The target was a nuclear transport factor 2 family protein from Streptococcus: MKTKLGMMPFWVALLLMGCGSQQEQTGQIEKAQQIRTEHSQSDKKEETVLTQADKDSMIAIFEQMRQAMIDKDMATLDAILPDDYVAVHITGRTQTKAEWLADIENGEMNYYDFLDTEYSFSQEGDRVLMQVKQRIHAKIYGSEGTWSVPGDRYFQKRDGKWQIIG

The starting binder was a 90-residue minibinder: GEEEEEEELEELAEMFEEILENKGEKSDEEVVEELLIVIRQLFKLMKRSGGNSEEAKELLSGILQELREFMDEEDFDDFIARNFFGDATR

In silico complex, binder last:
Amino acid sequence: MKTKLGMMPFWVALLLMGCGSQQEQTGQIEKAQQIRTEHSQSDKKEETVLTQADKDSMIAIFEQMRQAMIDKDMATLDAILPDDYVAVHITGRTQTKAEWLADIENGEMNYYDFLDTEYSFSQEGDRVLMQVKQRIHAKIYGSEGTWSVPGDRYFQKRDGKWQIIG
Amino acid sequence: GEEEEEEELEELAEMFEEILENKGEKSDEEVVEELLIVIRQLFKLMKRSGGNSEEAKELLSGILQELREFMDEEDFDDFIARNFFGDATR
Repeated sequence: MKTKLGMMPFWVALLLMGCGSQQEQTGQIEKAQQIRTEHSQSDKKEETVLTQADKDSMIAIFEQMRQAMIDKDMATLDAILPDDYVAVHITGRTQTKAEWLADIENGEMNYYDFLDTEYSFSQEGDRVLMQVKQRIHAKIYGSEGTWSVPGDRYFQKRDGKWQIIG
Repeated sequence: GEEEEEEELEELAEMFEEILENKGEKSDEEVVEELLIVIRQLFKLMKRSGGNSEEAKELLSGILQELREFMDEEDFDDFIARNFFGDATR
């Protein structure tokens, strides 16, 4: 009898939905870089909750995560991502943290470079949405290419430190 | 359960093999349309299972190779971008 299976998850495909990070926002390429090195002009005029140091910290964590994906540094990825992290793909598939990390480790998802990155930030209650415009050079189940793929992340400050929460 | 998921996977693999056997008798558009039907059903199966077999991964890779062969390059790149990269946060 056999059965199955349950070895490595393949939950990598999403439909176009679920990006929530898009669109009409003001996530402009140049503004994201400005936010990383200076403040956004509109956030500065209203009550600014985020300092530049906050933004720099969140960017540093995200860039560390991306480099760990390229290097297959599983220990760093495990440390950066919360234990209850769930990857949600465009098709609505989900992967647990362990499943997502396994796809990187086993070579089904190979990340080679992240290009043309721009960041913008918006405060959403007790968490921050960091919107990320980027291009990803990767090989995905035997298909290699460079694609425009948003990398938006939610952050929250916990115990005095910024953390990716989703 | 797992037995039903394995059986569904075998059915999808058979559909894929049939597409391969008949592709020389069909237009590229017809082959792509049939491949898209199979890969979308495979996506749904993989979503329900929560964990994926090597057989499901191999089938997915094979379907992608055929899609790349029969779709024009721009359409395939767009398909990959829309379906294989997503917002990991939502």

The target site took in strands around His89, Ile140 and Trp147, a helix bearing Glu99 and Trp100, and loops containing Ile90 and Tyr141. All structures and binding effects described here were computed, and none was measured.

Each trial made one swap in the template, meaning the best design up to that point, and was compared with it. The first template was the starting binder, which could not be placed reliably on the target.

## Trial 1: p.Ile80Leu

The swap p.Ile80Leu, in the binder's fourth helix, was expected to hurt, and the template kept Ile80. Leucine is as large and as hydrophobic as isoleucine but branches farther from the backbone. Neither design had a dependable position on the target, so contacts could not explain the difference.

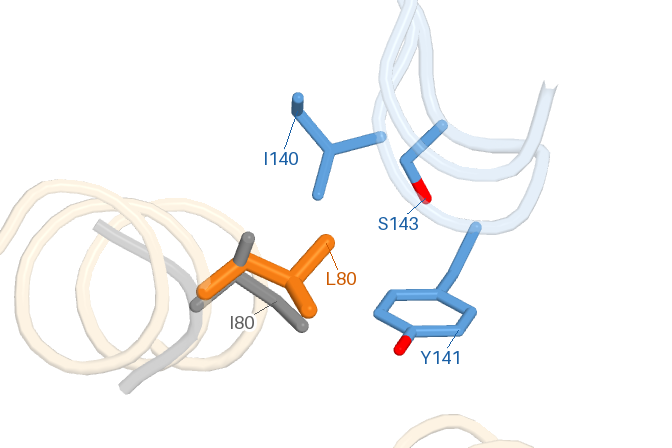
The p.Ile80Leu swap with target Ile140, Tyr141 and Ser143, showing the old side chain in gray, the new one in orange and target residues in blue. In every panel, a dashed line is a polar contact in that particular model; the description keeps to bonds found in a majority of the models.

## Trial 2: p.Arg48Lys

In the binder's second helix, p.Arg48Lys made no appreciable difference to the calculation and was not retained. The swap preserved a long, positively charged side chain. Arg48 had no reliable placement, and Lys48 found no consistent partner on the target.

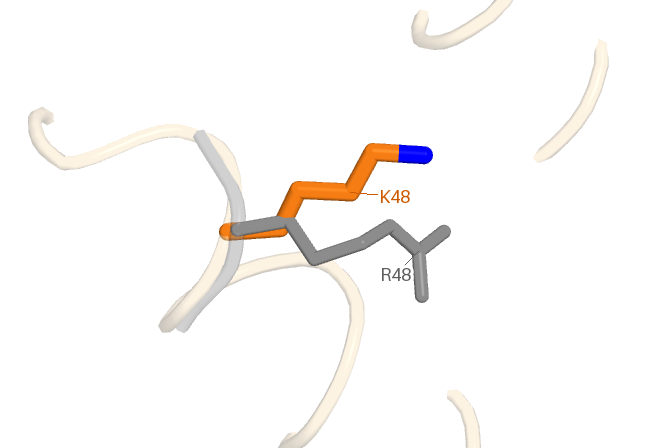
The p.Arg48Lys swap, with no target residue near enough to draw.

## Trial 3: p.Gly50Lys

The calculation was indifferent to p.Gly50Lys, so Gly50 stayed. Lysine added bulk and charge to a binder loop and reduced its backbone freedom, but the binder's placement remained uncertain.

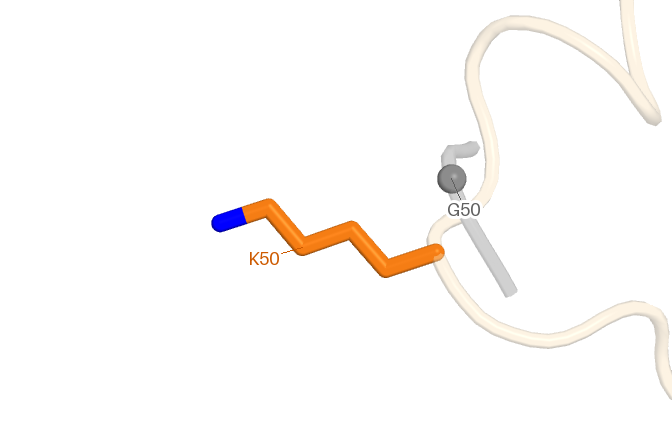
The p.Gly50Lys swap, with no target residue within drawing range.

## Trial 4: p.Arg90Gln

With p.Arg90Gln, predicted binding stayed about level, and the template was unchanged. The swap removed a positive side-chain charge from the binder's last residue. Arg90 had no trustworthy contacts to compare, and Gln90 formed no lasting ones.

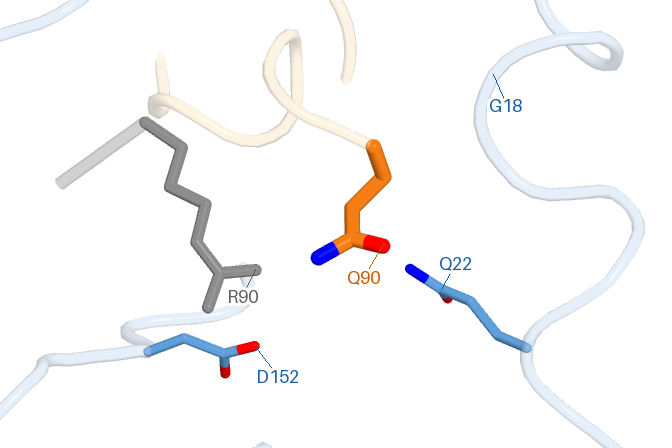
The p.Arg90Gln swap with target Gly18, Gln22 and Asp152.

## Trial 5: p.Glu6Met

The swap p.Glu6Met was expected neither to help nor to hurt, and it was set aside. It replaced an acidic residue in the binder's first helix with a flexible hydrophobic one. The template offered no dependable contacts, and Met6 did not settle against the target.

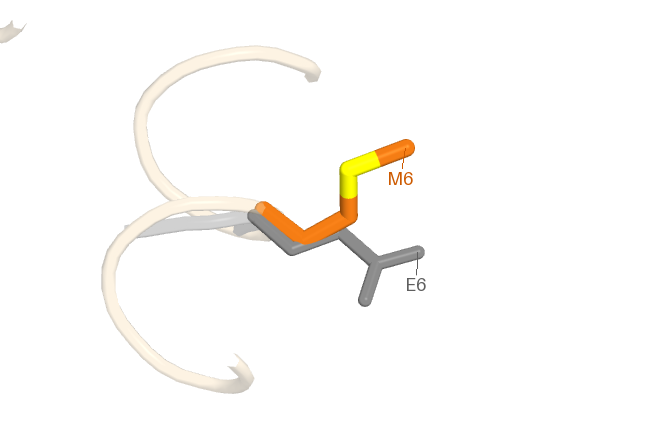
The p.Glu6Met swap, with no target residue close enough to show.

## Trial 6: p.Glu6Ser

At the same position, p.Glu6Ser was neutral in the calculation, and Glu6 remained. Serine is small, polar and less inclined to form a helix than glutamate. With either residue, the binder lacked a well-defined place on the target.

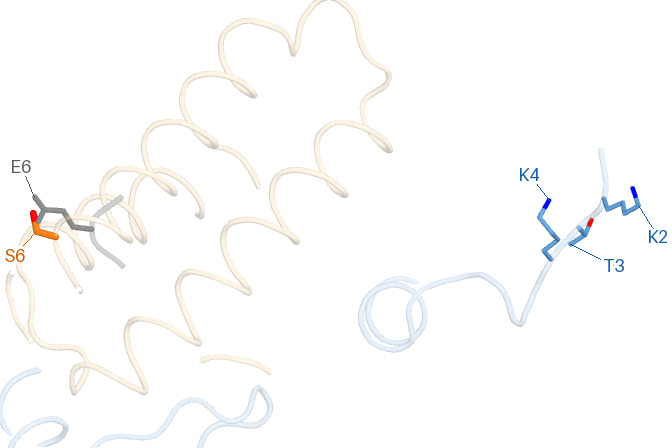
The p.Glu6Ser swap with target Lys2, Thr3 and Lys4.

## Trial 7: p.Glu6Pro

For p.Glu6Pro, the prediction was essentially unchanged, as was the template. Proline can disrupt a helix, though it is more easily tolerated near the beginning of one. Pro6 held no persistent target contact. Similar outcomes for methionine, serine and proline suggested that this position mattered little in this template.

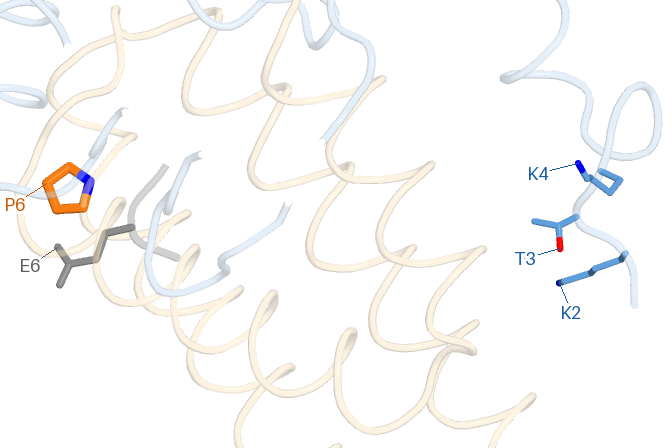
The p.Glu6Pro swap alongside target Lys2, Thr3 and Lys4.

## Trial 8: p.Phe76Leu

The calculation disfavored p.Phe76Leu, in the binder's fourth helix, and Phe76 was kept. Leucine preserved hydrophobic character while giving up the broad aromatic ring. That ring may have mattered, but neither design was placed well enough to show how.

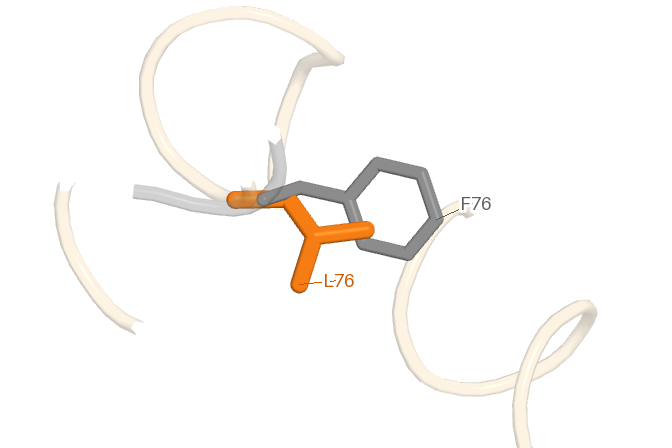
The p.Phe76Leu swap, with no target residue near enough to appear.

## Trial 9: p.Phe85Trp

In the binder's C-terminal loop, p.Phe85Trp was expected to hurt and was dropped. Tryptophan is also aromatic, but it is bulkier and carries a polar NH group. A poorer fit was one possible reason, although both placements were too uncertain to reveal a clash.

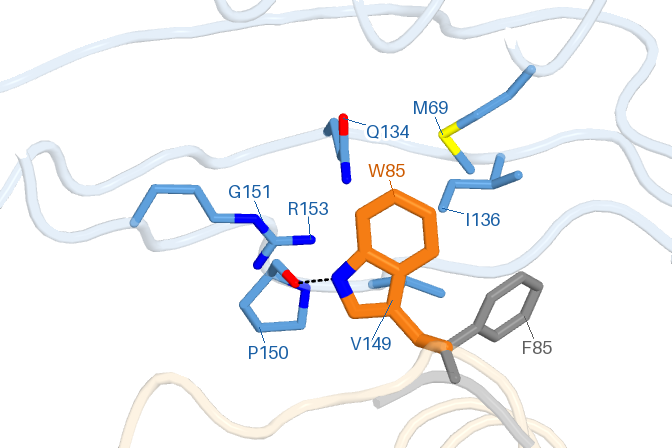
The p.Phe85Trp swap with target residues including Ile136, Val149 and Arg153.

## Trial 10: p.Gly86Pro

The swap p.Gly86Pro was strongly favored by the calculation and entered the template. With Gly86, the binder had no reliable placement. With Pro86, it had one, and the proline ring rested against target Ala87 and His89 in a strand and Trp100 in a helix.

Glycine has no side chain and allows many backbone conformations. Proline restricts the backbone and offers a compact nonpolar surface that sits well against aromatic rings. It may therefore have both supplied packing and held the binder's C-terminal loop in a shape suited to the site.

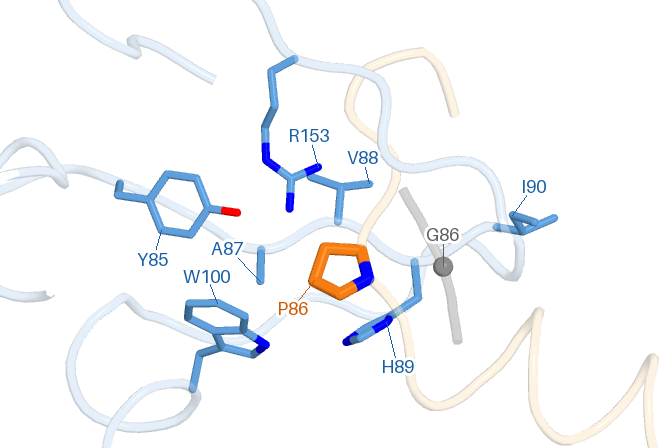
The p.Gly86Pro swap with target residues including Ala87, His89 and Trp100.

## Trial 11: p.Phe76Pro

The swap p.Phe76Pro was expected to hurt severely, so the Pro86 template stood. Phe76 had only grazed target Ser143, yet with Pro76 the whole binder lost its defined placement.

So light a contact seemed insufficient to explain this. Proline lacks the backbone NH used in helical hydrogen bonds and may have distorted the fourth helix. Since leucine had also been disfavored here, the aromatic ring may have had a role of its own, perhaps in the binder's internal packing.

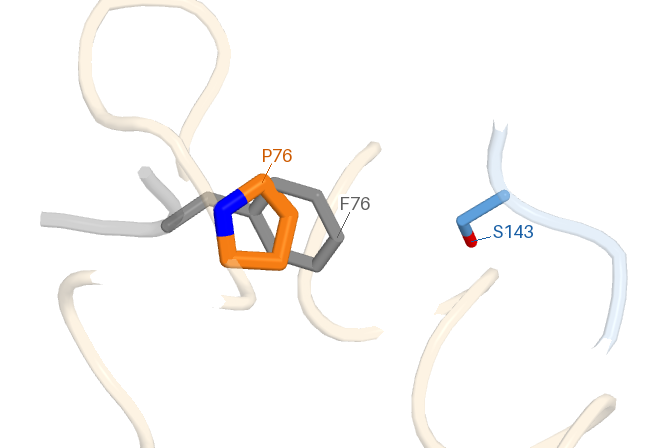
The p.Phe76Pro swap with target Ser143.

## Trial 12: p.Leu60Met

In the binder's third helix, p.Leu60Met was expected to help, and it joined Pro86 in the template. Both Leu60 and Met60 lay against Tyr141 in a target loop. Methionine is unbranched and flexible, with a sulfur that interacts well with aromatic rings, so it may have fitted the tyrosine better.

Contacts also changed farther away. Binder Phe85 gained packing with target Met109, while binder Asp87 came to rest on target Ile90 and was no longer close to the like charge of target Asp152. Binder Ala88 lost its packing with target Arg153. Relief of charge repulsion could thus have contributed to the predicted gain.

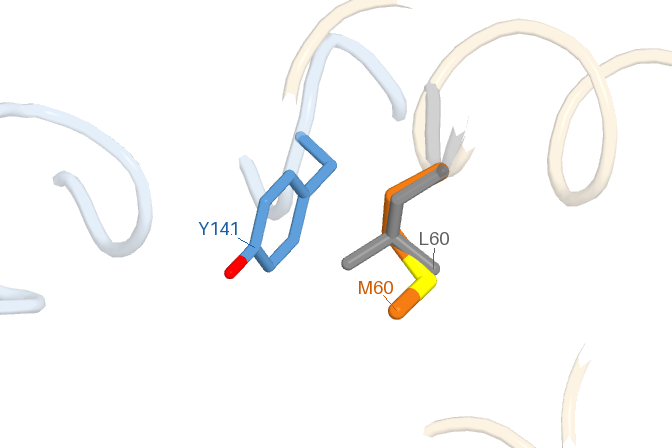
The p.Leu60Met swap with target Tyr141.

## Trial 13: p.Met71Phe

The calculation heavily disfavored p.Met71Phe, and the template retained Met71. This residue, in the loop before the binder's fourth helix, had leaned on target Trp11, outside the main site. With Phe71, the binder could no longer be positioned reliably. A rigid ring may have been hard to accommodate where a flexible chain had fitted, although the contacts did not establish the cause.

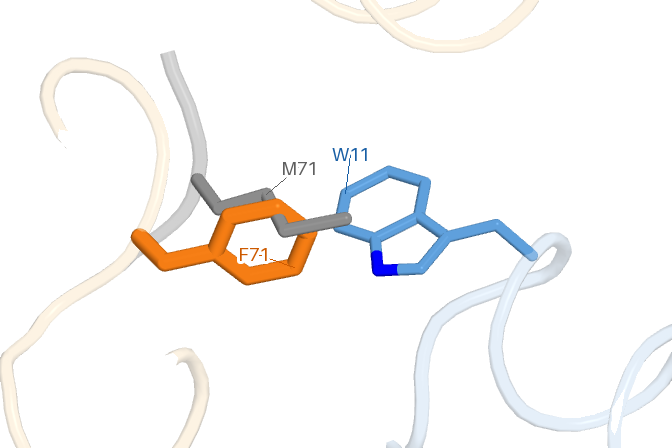
The p.Met71Phe swap with target Trp11.

## Trial 14: p.Ile80Lys

A large loss in predicted binding followed p.Ile80Lys, which was discarded. Ile80 had nestled against target Trp147, whereas the Lys80 design had no dependable placement. Lysine probably imposed the cost of burying a charge against a hydrophobic surface. Leucine had also been expected to hurt, in the starting binder, so isoleucine's shape seemed to matter along with its nonpolar character.

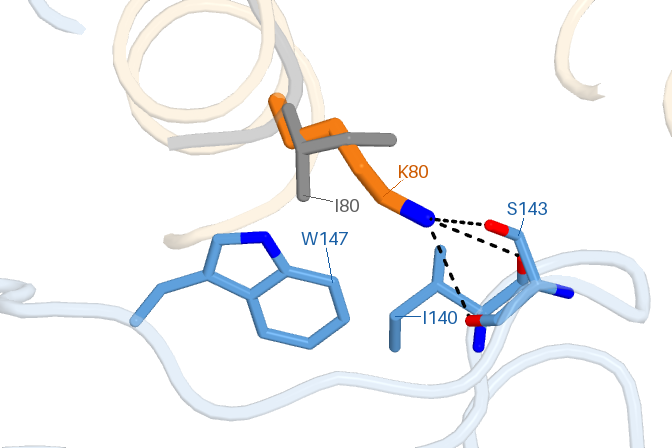
The p.Ile80Lys swap with target Ile140, Ser143 and Trp147.

## Trial 15: p.Asp77Glu

The calculation favored p.Asp77Glu, in the binder's fourth helix, and the template took it up alongside Met60 and Pro86. Asp77 had packed against target Trp147 and hydrogen-bonded to it. Glu77 kept the packing but hydrogen-bonded to the backbone of target Ser148 instead.

The charge was unchanged, so the benefit may have come from glutamate's longer reach or its greater preference for helices. Binder Phe76 also gained packing with target Trp147, while binder Phe85 lost it, and binder Arg82 gave up a backbone-to-backbone hydrogen bond with target Ile90.

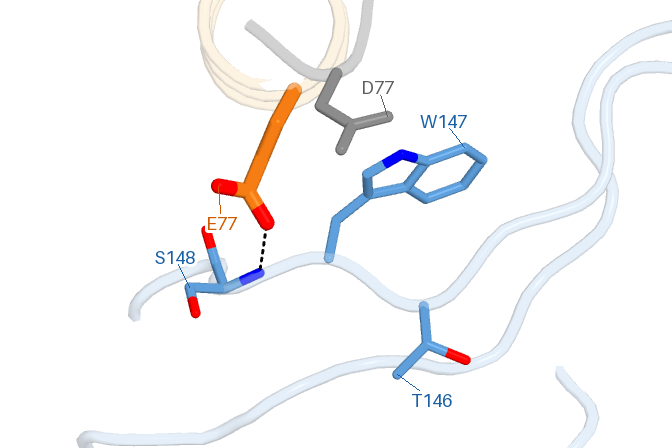
The p.Asp77Glu swap with target Thr146, Trp147 and Ser148.

## Trial 16: p.Glu73Gln

The swap p.Glu73Gln, which removed a negative charge from the binder's fourth helix, was expected to hurt and was not adopted. Neither Glu73 nor Gln73 touched the target consistently, but the binder shifted position.

Binder Glu77 lost its hydrogen bond to the backbone of target Ser148. Meanwhile, binder Arg82 regained its backbone bond with target Ile90, and binder Phe85 returned to target Trp147. This partial reversal of the previous trial suggested that the arrangement involving Ser148 was preferred, though the contacts did not show why residue 73 affected it.

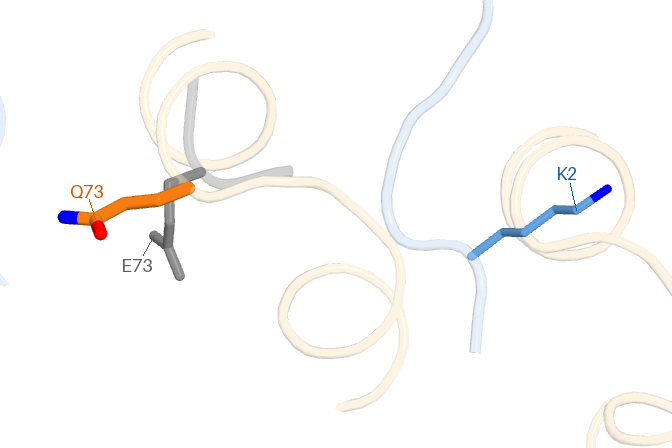
The p.Glu73Gln swap with target Lys2.

## The resulting design

The best design carried p.Leu60Met, p.Asp77Glu and p.Gly86Pro: GEEEEEEELEELAEMFEEILENKGEKSDEEVVEELLIVIRQLFKLMKRSGGNSEEAKELMSGILQELREFMDEEDFEDFIARNFFPDATR

The calculation favored it by a wide margin over the starting binder, and its modelled interface was well defined.

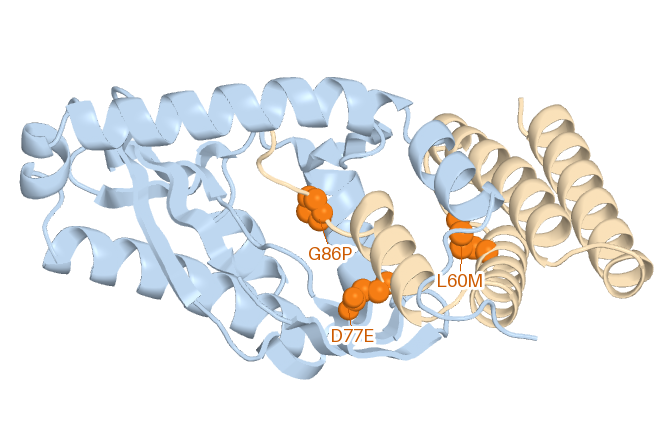
The whole final complex, with the target in pale blue, the binder in pale orange and side chains that differ from the start as orange spheres.

## What the target wanted from a binder

The predictions favored a shaped C-terminal loop lying against the target's strands. Compact, rigid Pro86 met target Ala87, His89 and Trp100. Binder Phe85 packed among target Met109, Tyr111, Ile136, Ile140 and Val149, and binder Phe84 covered target Met109, Ile140 and Tyr141. The backbones of binder Asn83, Phe85 and Asp87 hydrogen-bonded to target Arg93, His89 and Val88, respectively.

Around target Trp147, the preferred binder residues were aromatic Phe76, branched hydrophobic Ile80, and Glu77, which reached the target's Ser148 backbone. Target Tyr141 was better served by flexible Met60 than by leucine, and it also contacted binder Met46, Asn52, Lys57 and Ser61. A salt bridge joined binder Lys47 to target Glu99, though no trial tested its value.

The predictions argued against leucine or proline at binder position 76, leucine or lysine at 80, tryptophan at 85, phenylalanine at 71 and glutamine at 73. Swaps at 6, 48, 50 and 90 made little difference, but they were tested only before the binder had a reliable placement. Overall, the calculation favored closely fitted nonpolar side chains on the target's aromatic and aliphatic residues, supported by hydrogen bonds to its backbone.